Mutating a minibinder against adenosylcobinamide kinase

The target is adenosylcobinamide kinase from Atribacterota.

Target sequence: MPEPYKQTVLILGGARSGKSSLAQQMARESGLPVVYLATGVITDVEMKERVQKHRESRPQSWVTKETPYGGFGQMNENWSGKAVLLDCITFLVNNLLLREDKEEVVYQQLLKELGFLFEKHQQEGFYFLIVSNETGMGIVPEYPLARTFRDLQGRINQWLASRANHVYMVLAGIPVRIKGEE

Starting binder, 66 residues: HLSPRRQRLPEKHRANGALILAEQGEELGQPLEDTEESFNKYVEVVKSFPDDADPVDIQREFLKSL

All structures here are computed, and the effect of each mutation is inferred from those predictions rather than measured.

1. Problem: Explain briefly how E27F, in the binder's first helix, changes binding to the target. Solution: It erodes predicted binding. An aromatic ring replaces a negative charge, but neither design docks convincingly, so contacts cannot explain the decline. The starting binder remains the parent, the best design so far.

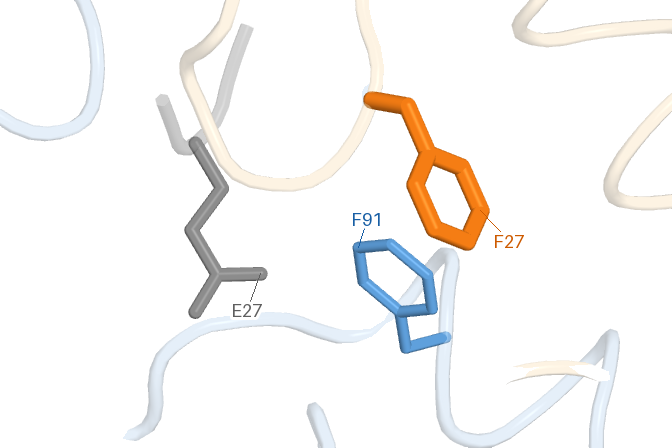
E27F near target F91, with the old binder laid onto the new pose; in close-ups, old side chains are gray, new ones orange and target residues blue. Dashes in these pictures mark polar contacts in a single prediction; the text follows the consensus of the predictions, so the two can differ.

2. Problem: Might the H13Q+Q24Y+P31D variant be expected to bind more poorly than the parent? Solution: No; it should bind better, and it becomes the parent. A credible pose emerges. In the first helix, Y24 lies against target G40 and F91 and hydrogen-bonds to the V41 backbone, while Q13 finds no consistent partner. In the following loop, D31 forms a salt bridge with target R16. Ring packing and charge pairing may both help, but their effects cannot be separated.

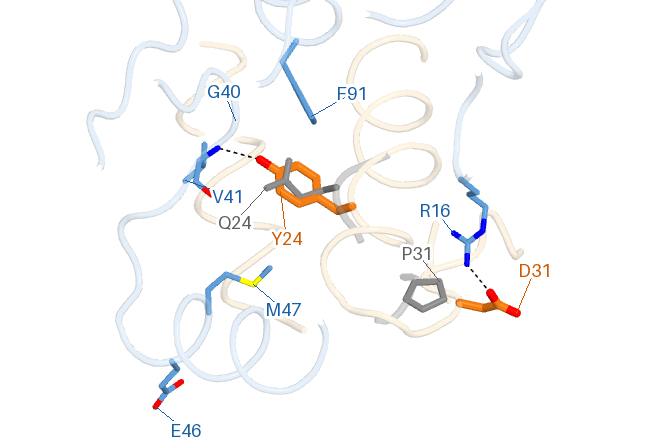
Q24Y and P31D, with target R16, G40, V41 and F91.

3. Problem: Quickly, does R14Y+N16F+E26D make the binder bind better? Solution: No, predicted binding is far worse, and no reliable pose survives. In the parent's first helix, R14 hydrogen-bonds to target Y143, N16 touches target L98, and E26 reaches target K19 and the G18 backbone. The two rings or the shorter acid could each disturb this fit.

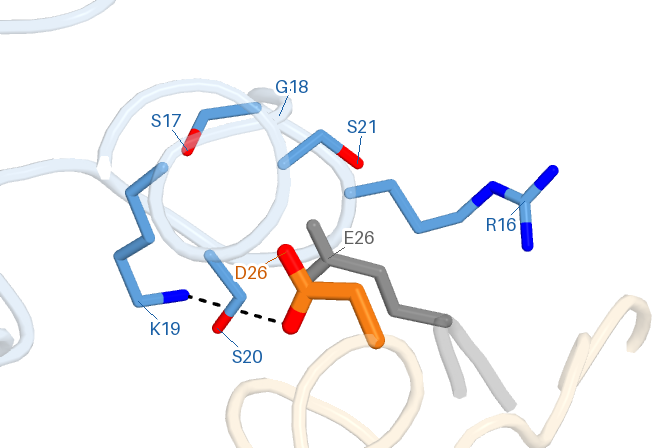
E26D, with target R16, G18 and K19.

4. Problem: In the model, does R14K+E27Y+L66I tighten or loosen the complex? Solution: It loosens it, leaving the pose uncertain. Lysine may not reproduce R14's bond to target Y143, and tyrosine lacks the charge E27 uses to pair with target R55. The binder's terminal L66 bonds to target R50 through its backbone, which isoleucine could also do. No single mutation can be blamed.

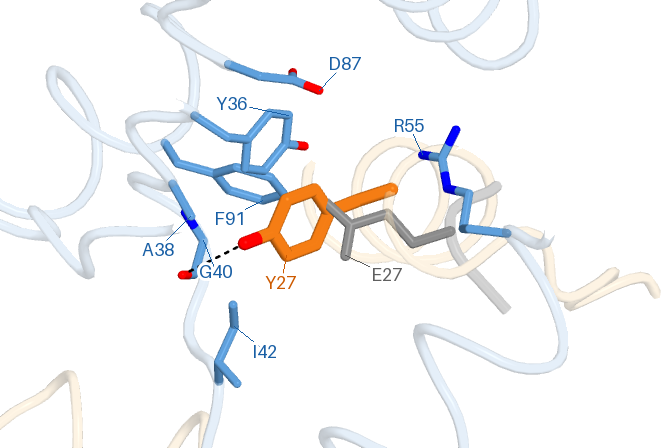
E27Y, with target I42, R55 and D87.

5. Problem: Would swapping the parent for the E23D variant improve our hit? Solution: No, it is a predicted setback, with no dependable pose. From the first helix, E23 forms a salt bridge with target K19, hydrogen-bonds to N133 and rests against F91. Aspartate keeps the charge but is one carbon shorter, so reach probably matters.

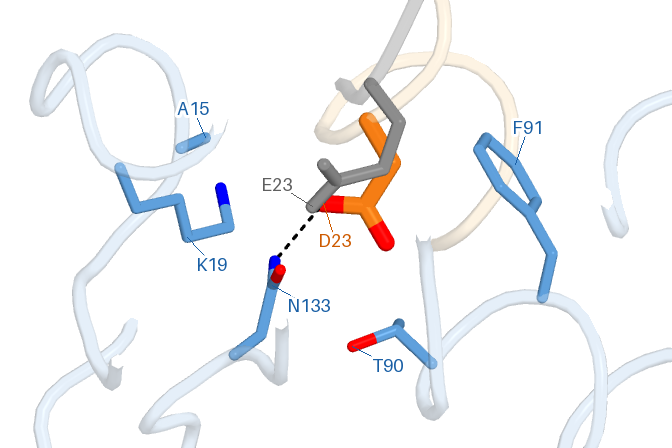
E23D, with target K19, F91 and N133.

6. Problem: The G25N variant and the parent bind about equally. True or false? Solution: False; the variant is predicted to bind far worse, with no settled pose. G25, in the first helix, only grazes target R16. Perhaps a side chain crowds this spot, though so faint a contact explains little.

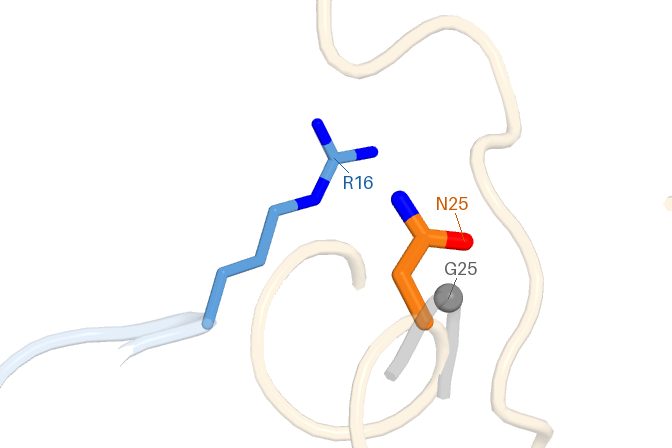
G25N, with target R16.

7. Problem: What does L2A+Y24D+L28F do to binding? Solution: It sharply erodes predicted binding and leaves the docking unresolved. The parent's N-terminal L2 merely brushes the target, but Y24 covers target G40 and F91, and L28, ending the first helix, meets target M47 and V51. Putting a charge or a bulkier ring against these largely nonpolar surfaces could be costly.

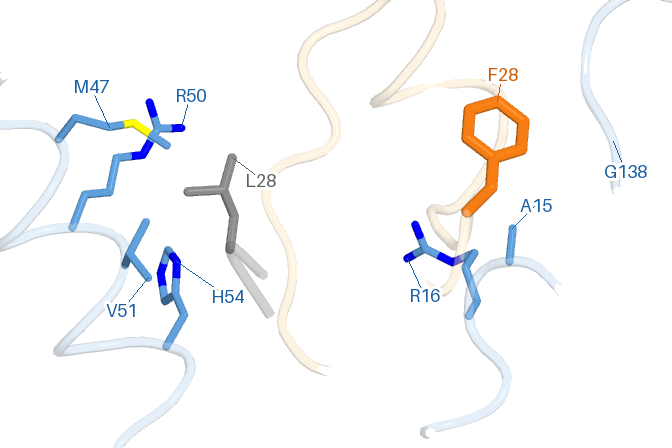
L28F laid onto the parent's pose, with target M47, V51 and H54.

8. Problem: Might the K12E variant be expected to bind more poorly? Solution: Yes, much poorer binding is expected, and the pose becomes unreliable. K12, in the first helix, leans on target L98 and hydrogen-bonds to its backbone. Glutamate cannot donate that bond, and nearby target D101 may repel it.

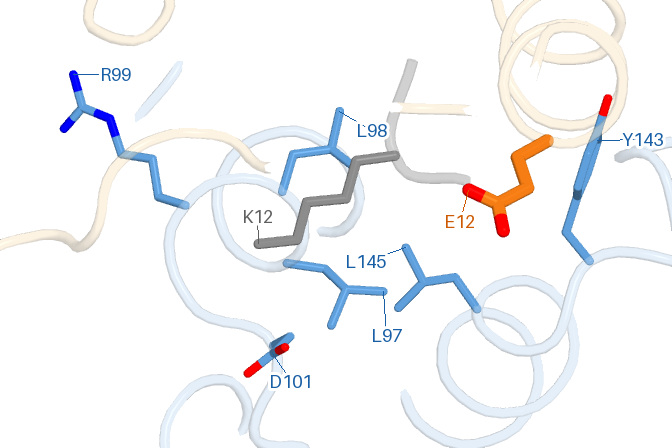
K12E laid onto the parent's pose, with target L97, L98 and D101.

9. Problem: Does R60N make the binder bind better? Solution: No, predicted binding falls steeply, with no convincing pose. From the third helix, R60 stretches along target V41 and T43 and forms a salt bridge with target E66. Short, neutral asparagine probably supplies neither the packing nor the electrostatic attraction.

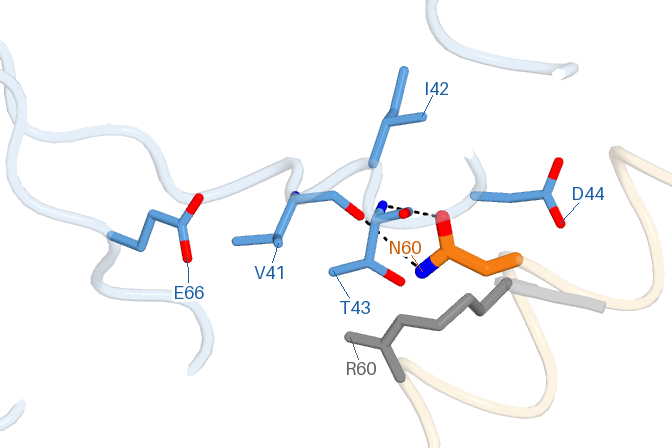
R60N, with target V41, T43 and E66.

10. Problem: In the model, does Q59M tighten or loosen the complex? Solution: It tightens it greatly, and the variant becomes the parent. In the third helix, Q59 touches target V41 and hydrogen-bonds to N95; M59 keeps only the V41 contact, where a flexible, nonpolar side chain may fit better. The pose also shifts. Binder R8 now pairs with target D101, L9 meets target L98, and K12 bonds to the target's L97 backbone. Binder E11, N16 and L19 leave target P144, L98 and F91, respectively. The gain may owe much to this repositioning.

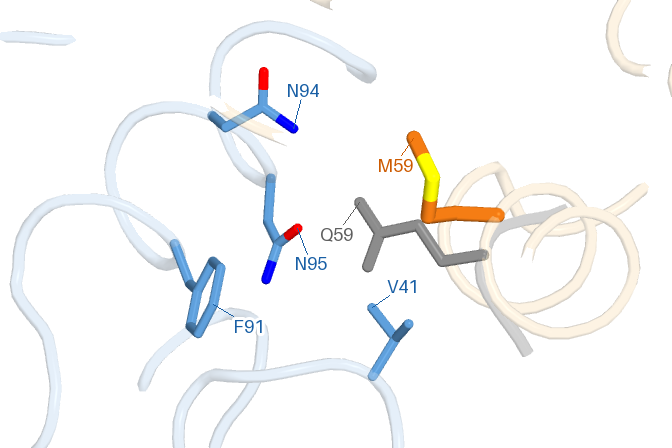
Q59M, with target V41, F91 and N95.

11. Problem: Would swapping this parent for its E27F variant improve our hit? Solution: No, it is a large predicted setback. E27 touches target I42 and V51 and pairs with R55. F27 gives up that salt bridge and packs more widely, adding target Y36, A38, G40 and F91. Binder Q13 gains target L98, but binder L9, K12 and R14 lose their packing against target L98, L97 and Y143. The ring may gain local contact at the expense of the helix's overall seating.

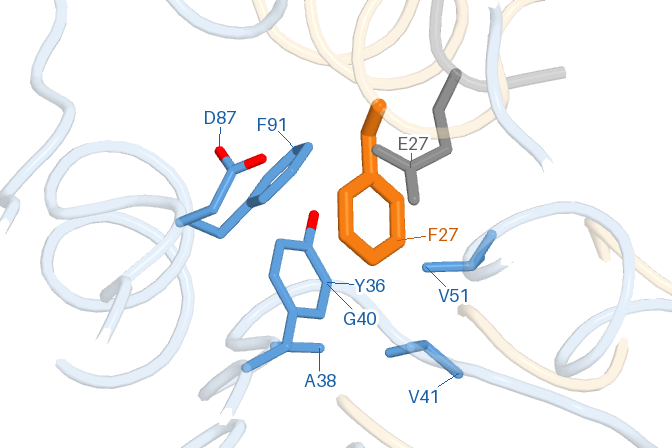
E27F, with target Y36, A38, G40, V51 and F91.

12. Problem: The N16S variant and the parent bind about equally. True or false? Solution: False; predicted binding is far worse, and the pose is in doubt. In this parent, N16 rests on target F149. Serine may be too small to keep that contact, although the earlier variant containing N16F gives no support to simply adding bulk.

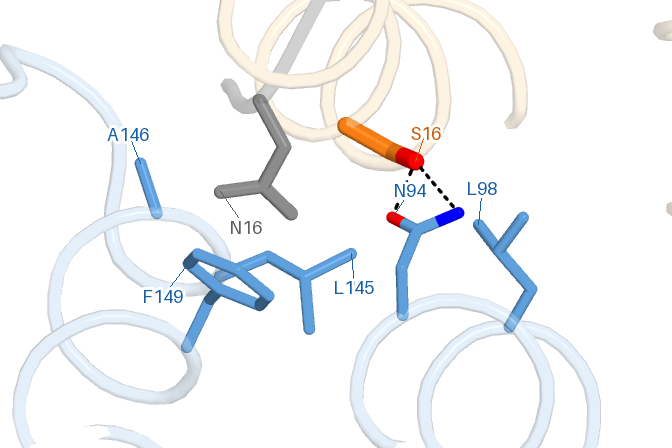
N16S, with target L98, A146 and F149.

13. Problem: Explain briefly how Y24Q+L28Y+Q30E changes binding. Solution: It severely erodes predicted binding, and no clear pose remains. Glutamine removes the Y24 ring spanning target G40, V41, I42 and F91. Tyrosine adds bulk where L28 meets target I42 and M47. Glutamate might suit target R50, the hydrogen-bond partner of the binder's loop residue Q30, but any such benefit is hidden in this combination.

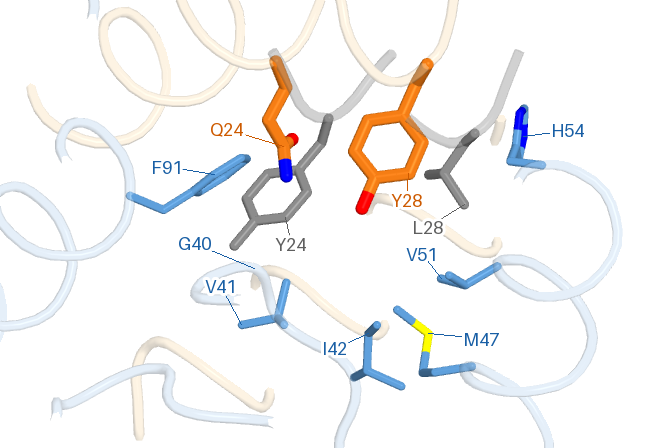
L28Y and Y24Q, with target V41, I42, M47 and F91.

14. Problem: Might the A15E+I20L+V56L variant be expected to bind more poorly? Solution: Yes, far poorer binding is expected, without a trustworthy pose. In the first helix, A15 nestles against target Y143, L145 and A146, and I20 against target N94 and F149. In the third, V56 sits among target V41, P68, Y69 and N95. Added charge, altered branching or extra length could each spoil these close fits.

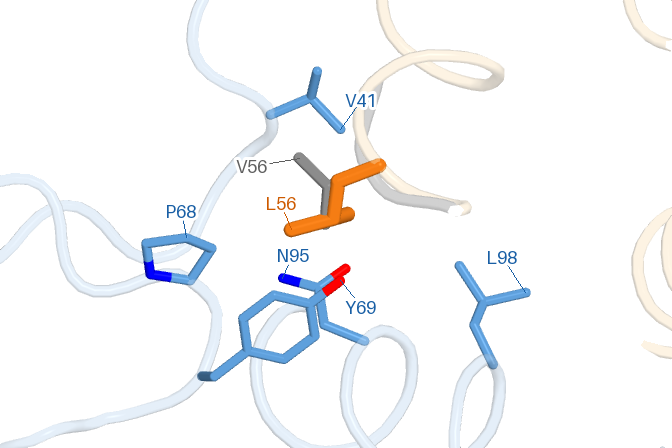
V56L, with target V41, P68, Y69 and N95.

15. Problem: Does G29H make the binder bind better? Solution: No, modelled binding drops sharply, and the docking becomes uncertain. G29, just past the first helix, makes only glancing contact with target H54. That hardly explains the loss, but glycine may permit a turn that histidine strains.

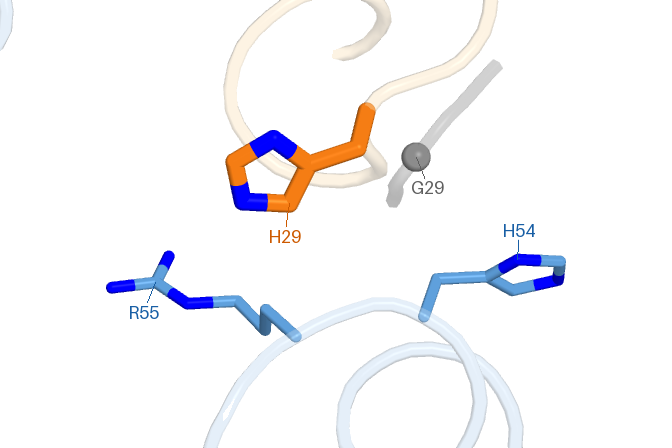
G29H laid onto the parent's pose, with target H54 and R55.

16. Problem: In the model, does R6N tighten or loosen the complex? Solution: It tightens it, and the mutation is kept. Neither side chain at this early first-helix position contacts the target consistently. Binder R5 newly touches target R99, and binder E11 meets target L145, so the benefit is probably indirect.

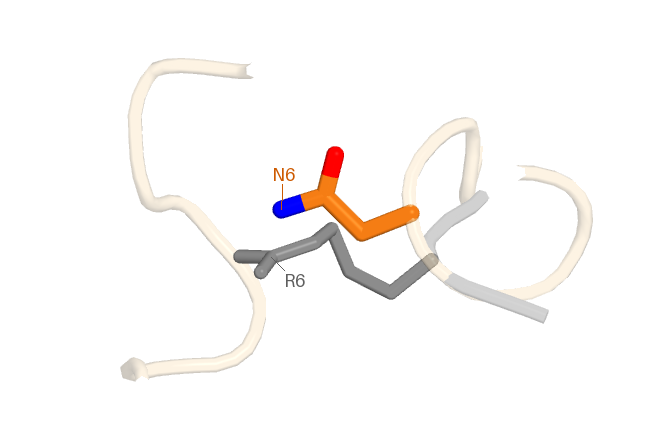
R6N, with no target residue close enough to draw.

The best design overall carries R6N+H13Q+Q24Y+P31D+Q59M. It has a confidently modelled interface and is predicted to bind far better than the start.

Final binder: HLSPRNQRLPEKQRANGALILAEYGEELGQDLEDTEESFNKYVEVVKSFPDDADPVDIMREFLKSL

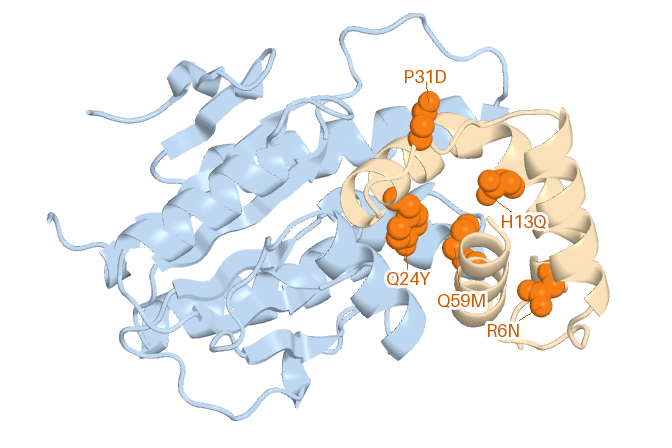
The final complex, with the target pale blue, the binder pale orange and side chains that differ from the start as orange spheres.

What does this target want? The predictions favor nonpolar packing around target V41, I42, M47 and F91, supplied by the binder's Y24 ring and its aliphatic L28, V56 and M59. Further along the interface, they favor small A15 against target L145 and A146, with binder N16, L19 and I20 against target F149.

Around this packing, the predictions favor complementary polar groups. Binder R8 and K12 face target D101, long acidic E23 reaches target K19 and N133, and D31 pairs with target R16. Binder R60 hydrogen-bonds to target V41 and T43, and K64 pairs with target D44.

They argue against shortening binder residues 16, 23 or 60, reversing the charge at 12, placing an aromatic ring at 27, or replacing the glycines at 25 and 29. The preferences at 15, 20, 24, 28, 31 and 56 are less certain, because those positions change only alongside others.